Residue replacements in a minibinder against a Terriglobus DUF721 protein

The target was a DUF721 domain-containing protein from Terriglobus.

Target sequence: MQTMRDLLRSVLGDSLSALPPVERLAAAWPVAAGSSIAVHSLVARLEGTVVTVHVADRAWLQQLRSMTPQLRGELSRIARVPLTDILFEYSHD

Starting 88-residue minibinder: NSKEDVLEAIEDLIALLEYAKRKIRKLMDKKGSDRYEEYQEFLQSLDELLKEVKRIRRRLRNGEEPTEDIVDILKDIAKDVVAILRAA

Folding the sequences together gives this model.
Amino acid sequence: MQTMRDLLRSVLGDSLSALPPVERLAAAWPVAAGSSIAVHSLVARLEGTVVTVHVADRAWLQQLRSMTPQLRGELSRIARVPLTDILFEYSHD
Amino acid sequence: NSKEDVLEAIEDLIALLEYAKRKIRKLMDKKGSDRYEEYQEFLQSLDELLKEVKRIRRRLRNGEEPTEDIVDILKDIAKDVVAILRAA
């Protein structure tokens, strides 16, 4: 049985389908990562199957890197973009 | 759709709304005055959607049970946010 969270993510995926893959990932990132993380981070680019996320708060880098397998899976599923990795880079902007 | 399930979905939707606001603000800085009024209307719309979602969250936290009408409203808000992102 589908949860409301699953329904929302499905509606998001359907609606985002008209956008380029990197823009799909950018919009899906706050849903996958949550608002605390998303306020300090942004999808910067997609190169092949590797997405780069810029992180404005250096204190989050180590934690985000440890969470990569879970975040990659969720982000790929929500945005419907195949991913093999997320790279986290510190960036002031 | 349990209350906890709906509240989790609400937090996802708030995160999306806050991202959309940040994106529109960044676009306003880049695009200049030609689309300034349009982006302000997008921000106003996103603020109203965020208020609506927070009202629903407060109702559920205060004991109201989620209904299919509430679920449908949340789905429509998600579609509206993405429509703004596509138009921006």

Nothing was tested in the laboratory; all structures and effects on binding were computed predictions.

The first variant used the starting design as its template and had asparagine in place of Glu8 and phenylalanine in place of Asp12, both in binder helix 1. Glu8 had only grazed target Arg5, whereas Asp12 had rested against target Arg5 and Val31 and formed salt bridges with Arg5 and Arg9. The main finding was a greatly weakened predicted interaction. The binder adopted a different pose, with Phe12 against target Leu16, Ala28 and Ile78 and Asn8 making no lasting contact. Removing acidic groups beside the target arginines was a likely cause, although neither replacement was tested alone.

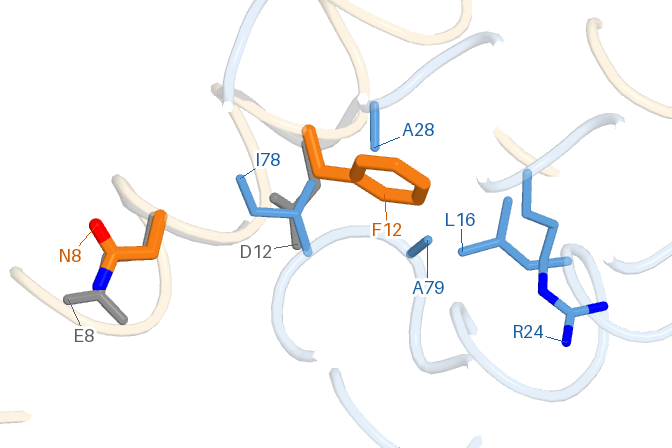
Phenylalanine in place of Asp12 and asparagine in place of Glu8, with the old binder laid onto the new pose near target Leu16, Ala28 and Ile78 (old side chains gray, new ones orange, target residues blue). In every panel, a dashed line is a polar contact in that particular model; the text follows the consensus of the predictions, so the two can differ.

Phenylalanine in place of Leu16 altered a helix 1 residue that had touched target Ala27. The replacement amounted to a large downgrade in predicted binding. The ring contacted target Leu12 instead, which suggested that a larger, more rigid side chain could not occupy the space as leucine had.

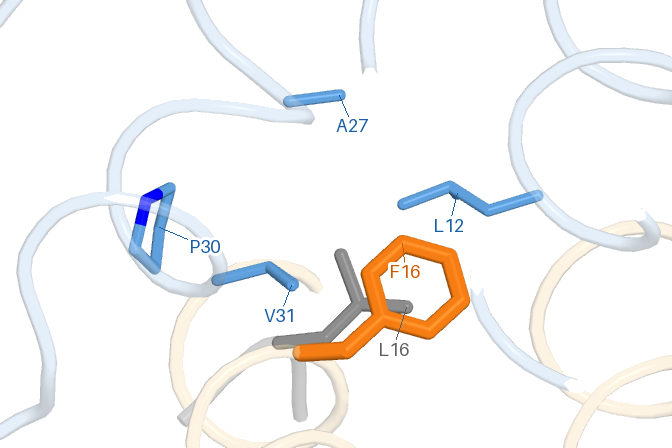
Phenylalanine in place of binder Leu16, with target Leu12, Ala27, Pro30 and Val31.

Lysine in place of Asp12 was combined with valine in place of Arg22, both in helix 1. Asp12 had paired with target Arg5 and Arg9, and Arg22 had hydrogen-bonded to the backbone of target Ala38. This variant was expected to bind far less avidly than the template. It could not be placed reliably on the target. Repulsion between lysine and the target arginines was plausible, but valine's inability to supply a side-chain hydrogen bond may also have mattered.

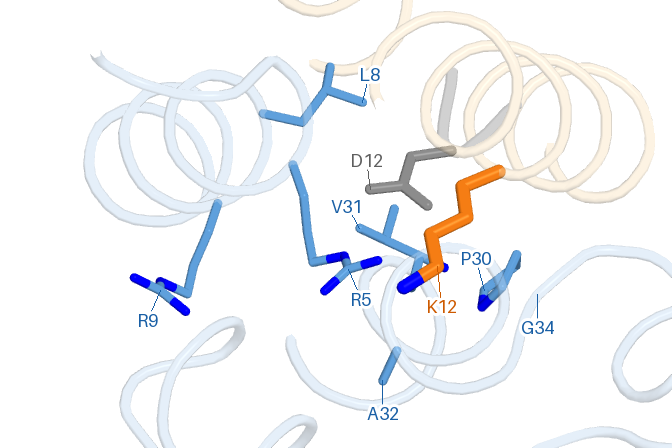
Lysine in place of binder Asp12, with target Arg5, Arg9 and Val31.

Threonine in place of Ala15 enlarged a helix 1 side chain lying against target Pro30 and Ser35. This replacement weakened modelled binding. Threonine kept both contacts, and binder Leu16 gained one with target Leu12, so no lost contact explained the result. A polar, β-branched residue may have suited this close approach, or the helix itself, less well than alanine.

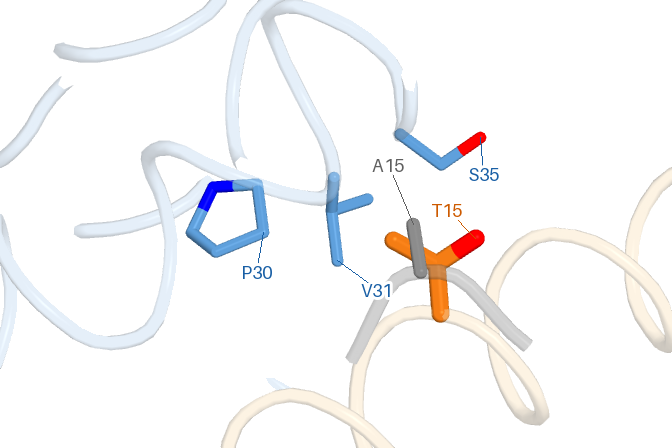
Threonine in place of binder Ala15, with target Pro30, Val31 and Ser35.

In helix 3, leucine was put in place of Lys79, which had leaned on target Val11. The key result was a much weaker predicted interaction. Leucine still touched Val11. Elsewhere, binder Glu8 gained packing against target Arg5 while Asp12 lost it, and binder Lys23 formed a salt bridge with target Glu23. These distant changes hinted at a shifted interface but did not account for the size of the loss.

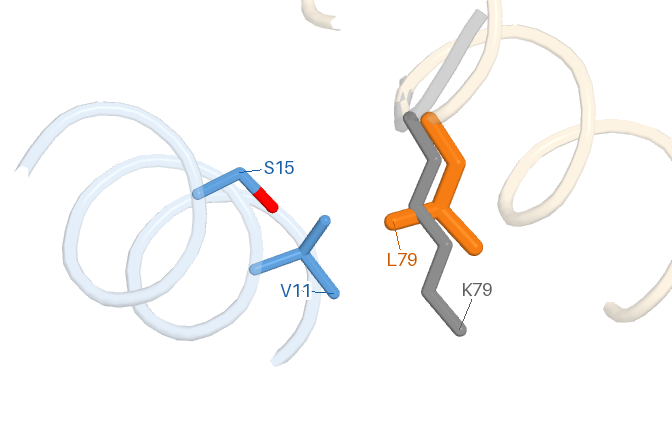
Leucine in place of binder Lys79, with target Val11 and Ser15.

Arginine in place of Lys26 changed a helix 1 residue that had scarcely reached target Leu42. It counted as an upgrade to predicted binding, and the variant became the template. Arg26 lay against Leu42, probably because its longer side chain and flat guanidinium group offered more contact surface with the same charge.

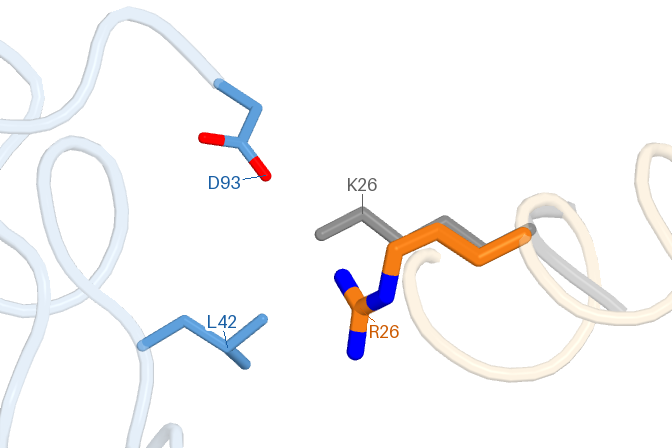
Arginine in place of binder Lys26, with target Leu42 and Asp93.

The next variant had arginine in place of Ala15, which touched target Pro30 in this template. It was predicted to bind less avidly than the template. Arg15 contacted target Pro30 and Gly34 but brought its positive charge close to target Arg5. Binder Glu8 gained packing against Arg5, while Arg22 lost its hydrogen bond to target Ala38 and its contact with Val39. Both bulk and repulsion probably contributed.

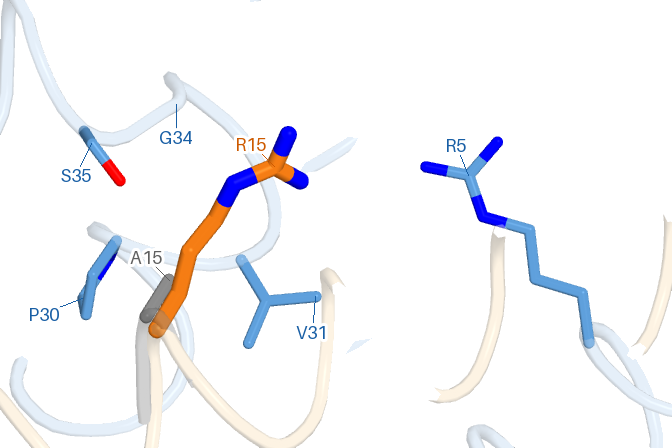
Arginine in place of binder Ala15, with target Arg5, Pro30 and Gly34.

Alanine in place of Glu8 was paired with glutamate in place of Asp12. In the template, both old residues formed salt bridges with target Arg5, and Asp12 also paired with Arg9 and touched Val31. Together the replacements strengthened computed binding, and both were carried forward. Ala8 rested against Arg5, Glu12 preserved the contacts of aspartate, and binder Leu16 reached target Leu12. One longer acidic side chain may have engaged the arginines more comfortably than two neighbouring acids, but the contributions were not separated.

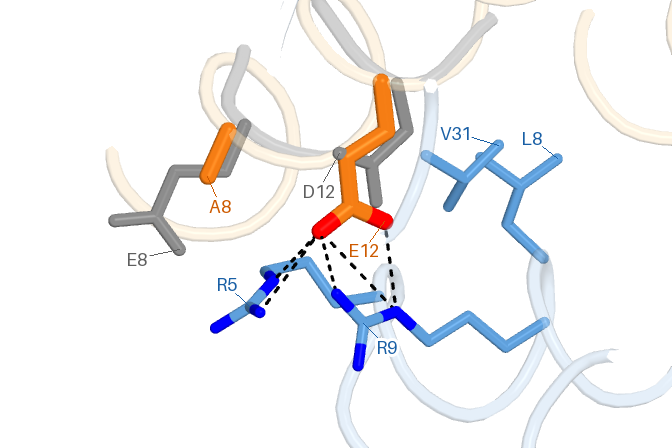
Glutamate in place of binder Asp12 and alanine in place of Glu8, with target Arg5, Arg9 and Val31.

Serine was then put in place of Ala8, whose contact had been with target Arg5. The predicted interaction was essentially left alone, and the template kept alanine. Serine only brushed Arg5, suggesting that close packing at this position contributed little.

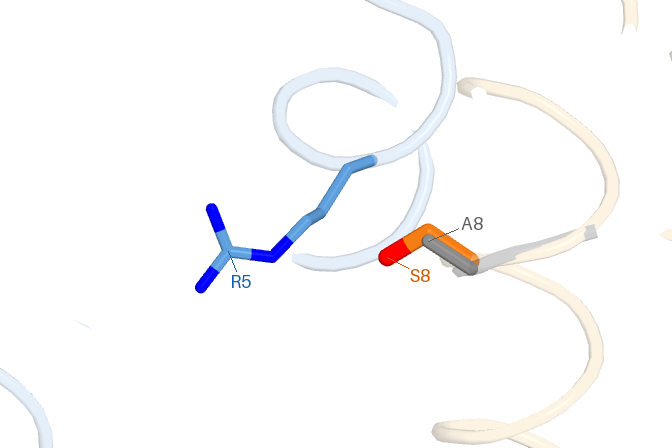
Serine in place of binder Ala8, with target Arg5.

Glutamine in place of Tyr19 and alanine in place of Arg26 were introduced together in helix 1. Tyr19 had covered target Ala26, Ala27 and Pro30, and Arg26 had met target Leu42. The pair represented a downgrade to modelled binding. Gln19 retained Pro30 and hydrogen-bonded to the backbone of target Ala38, while the new alanine had no stable partner. The added hydrogen bond apparently did not make up for the packing lost at the two sites.

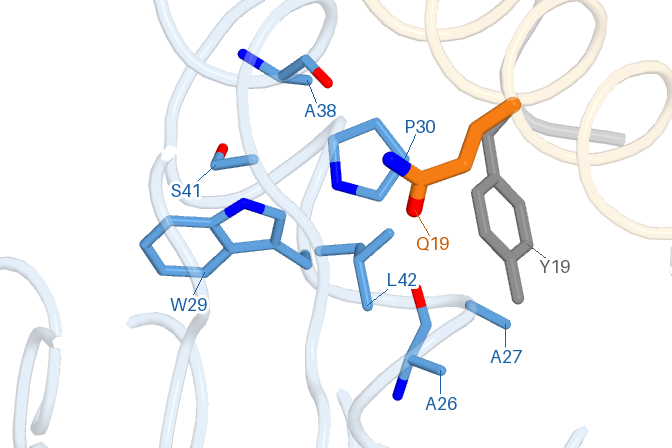
Glutamine in place of binder Tyr19, with target Ala26, Ala27, Pro30 and Ala38.

Lysine in place of Arg26 was accompanied by isoleucine in place of Arg86, in helix 3. Arg26 had touched target Leu42, and Arg86 target Ala18 and Leu19. The variant was expected to bind about as well as the template and was not adopted. Ile86 kept the same partners, Lys26 hardly reached Leu42, and binder Arg22 lost contact with target Val39. Since arginine had earlier been preferred at position 26, isoleucine may have offset a loss there, though it was never tested alone.

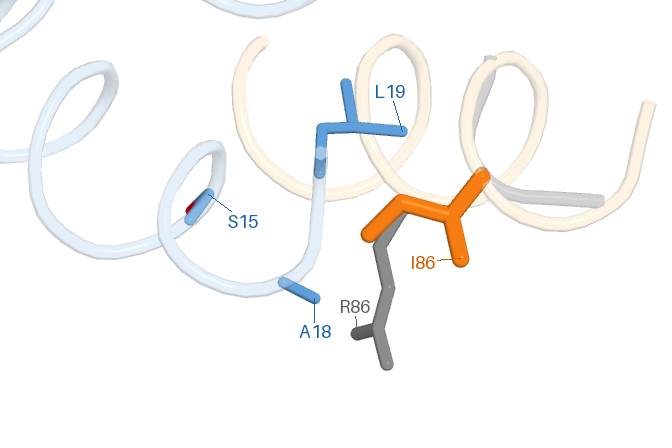
Isoleucine in place of binder Arg86, with target Ser15, Ala18 and Leu19.

Phenylalanine in place of Ala15 introduced a ring where a methyl group had met target Pro30 and Ser35. This replacement sharply weakened predicted binding. No dependable pose emerged. Taken with the threonine and arginine variants, the result suggested that the site had little room for anything larger than alanine, whatever its polarity.

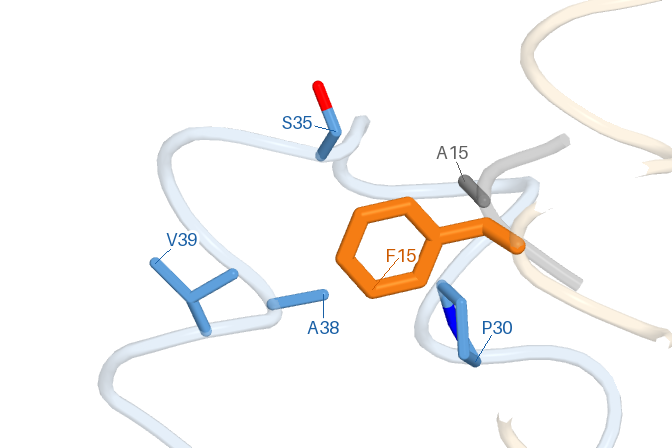
Phenylalanine in place of binder Ala15, with target Pro30, Ser35, Ala38 and Val39.

Near the start of helix 1, glutamate was put in place of Asp5, which had touched target Thr3 and Met4 and hydrogen-bonded to the backbone of Met4 and Arg5. The main effect was a weaker computed interaction. Glu5 kept only the contact with Thr3. Aspartate often caps the exposed backbone amides at the beginning of a helix, and the extra methylene probably moved the carboxylate out of position to do so for the target.

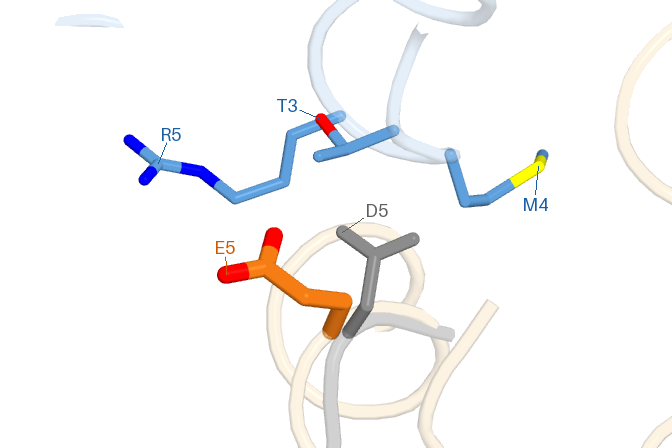
Glutamate in place of binder Asp5, with target Thr3, Met4 and Arg5.

Leucine in place of Ala9, in helix 1, was combined with phenylalanine in place of Val82, in helix 3. Ala9 had sat against target Met4 and Arg5, and Val82 against target Ser15 and Leu16. The combination was a severe downgrade to predicted binding. The position of the binder became uncertain, so no new contacts could be assigned. Crowding was a reasonable explanation, but it could have arisen at either site or both.

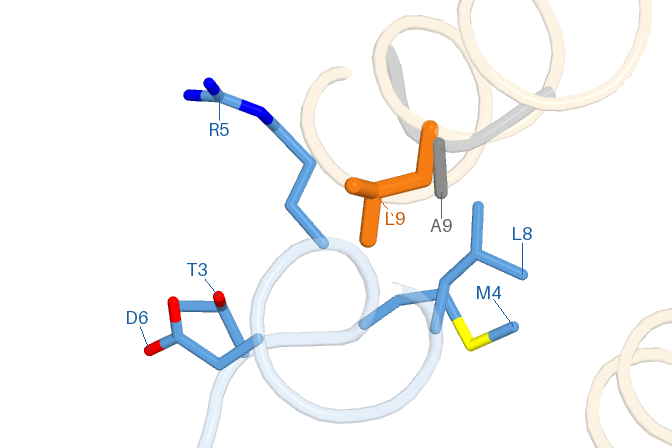
Leucine in place of binder Ala9, with the variant laid onto the template's pose near target Met4, Arg5 and Leu8.

Phenylalanine in place of Asn1 altered the binder's N-terminal loop, where asparagine had touched target Met4 and hydrogen-bonded to its backbone. The variant was predicted to bind more avidly than the template and became the new template. Phe1 lay across target Thr3, Met4 and Leu7, and binder Ala78 gained contact with target Leu12. Covering this largely nonpolar patch appeared to be worth more than the lost hydrogen bond.

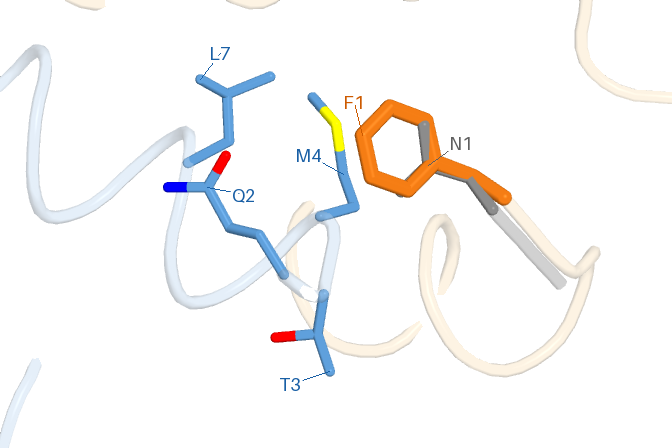
Phenylalanine in place of binder Asn1, with target Thr3, Met4 and Leu7.

Glutamine in place of Tyr19 was next examined alone, in a template where the tyrosine touched target Ala26, Ala27, Pro30 and Leu42. The replacement weakened modelled binding. Gln19 hydrogen-bonded to the backbone of target Ala38 and Ser41 but kept only Pro30 as a packing partner, and binder Ala78 lost target Leu12. Because Arg26 was still present, this isolated a cost of removing the tyrosine, most likely the loss of its broad aromatic surface.

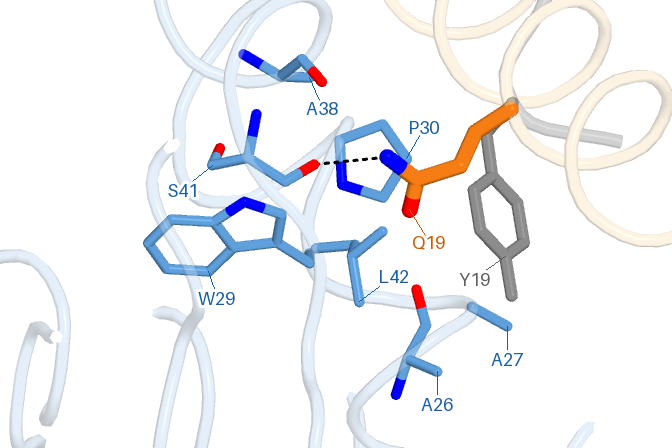
Glutamine in place of binder Tyr19, with target Pro30, Ala38, Ser41 and Leu42.

Phenylalanine in place of Ile24 changed a helix 1 residue with no persistent target contact. The predicted interaction was found to be about the same, and isoleucine was kept. Phenylalanine did not engage the target either, consistent with a position outside the interface.

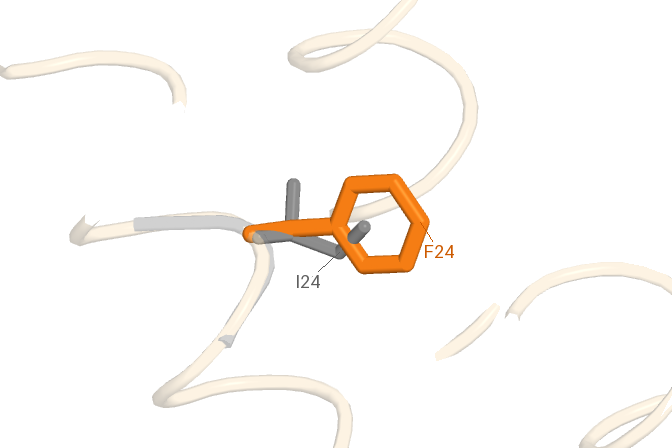
Phenylalanine in place of binder Ile24, with no target residue near enough to be drawn.

Leucine was put in place of Lys75, a helix 3 residue that had touched target Val11. It amounted to a neutral replacement for computed binding and was not carried forward. Leu75 reached target Met4, Leu7, Leu8 and Val11, while binder Ala78 lost contact with target Leu12. The changes may have cancelled out; a wider set of hydrophobic contacts did not by itself improve the prediction.

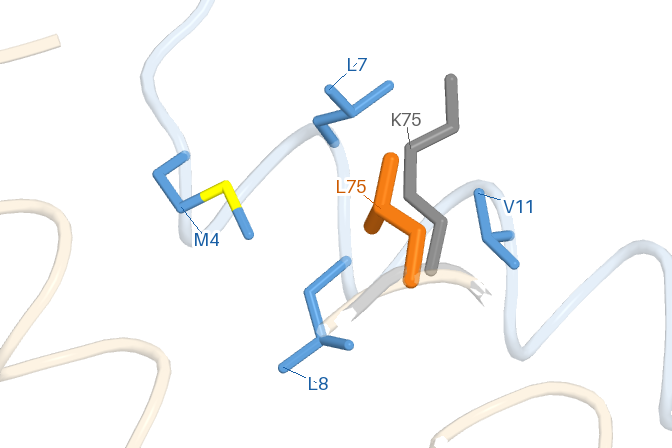
Leucine in place of binder Lys75, with target Met4, Leu7, Leu8 and Val11.

Isoleucine in place of Val71 and arginine in place of Lys79 changed helix 3 residues that had touched target Met4 and Val11, respectively. The variant was expected to bind much as the template did, and neither replacement was kept. Each new residue retained its predecessor's partner. The contrast with leucine at position 79 suggested that a long, positively charged side chain was preferred there, although arginine was not tested alone.

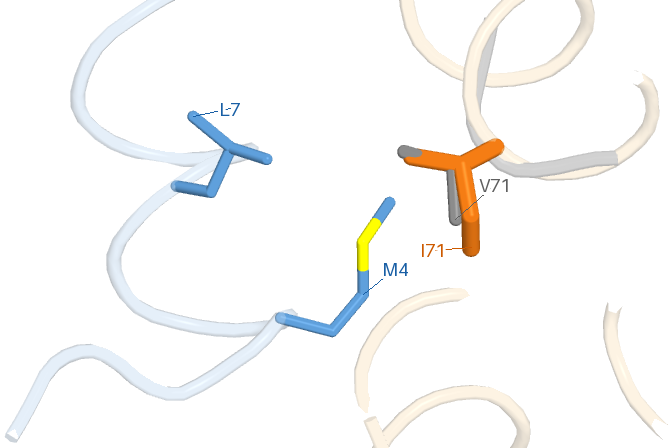
Isoleucine in place of binder Val71, with target Met4 and Leu7.

The best design overall carried phenylalanine in place of Asn1, alanine in place of Glu8, glutamate in place of Asp12 and arginine in place of Lys26. It was predicted to bind far better than the starting design, and its interface was modelled with confidence.

Final sequence: FSKEDVLAAIEELIALLEYAKRKIRRLMDKKGSDRYEEYQEFLQSLDELLKEVKRIRRRLRNGEEPTEDIVDILKDIAKDVVAILRAA

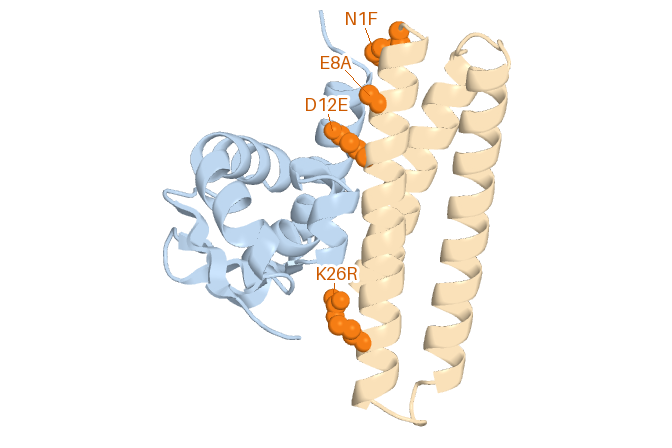
The whole final complex, with the target pale blue, the binder pale orange and the side chains that differ from the start as orange spheres.

Overall, the predictions favored a binder whose helix 1 combined well-placed acids with nonpolar packing. They preferred a short aspartate at position 5 for the backbone of target Met4 and Arg5, and an acid at position 12 for target Arg5 and Arg9, best as glutamate together with a small residue at position 8. They also favored alanine at 15, leucine at 16, arginine at 26 against target Leu42, and aromatic rings at 1 and 19 to cover the patches around target Met4 and Pro30. Helix 3 lay along the target from Met4 to Leu19 and accepted aliphatic replacements at 71, 75 and 86 in the variants tried, but appeared to need lysine or arginine at 79. The predictions argued against larger residues at 15, phenylalanine at 16, a longer acid at 5, leucine at 79, and trading the ring at 19 for hydrogen bonds. On the evidence of paired replacements only, they also disfavored removing the acid at 12 and enlarging positions 9 and 82 together.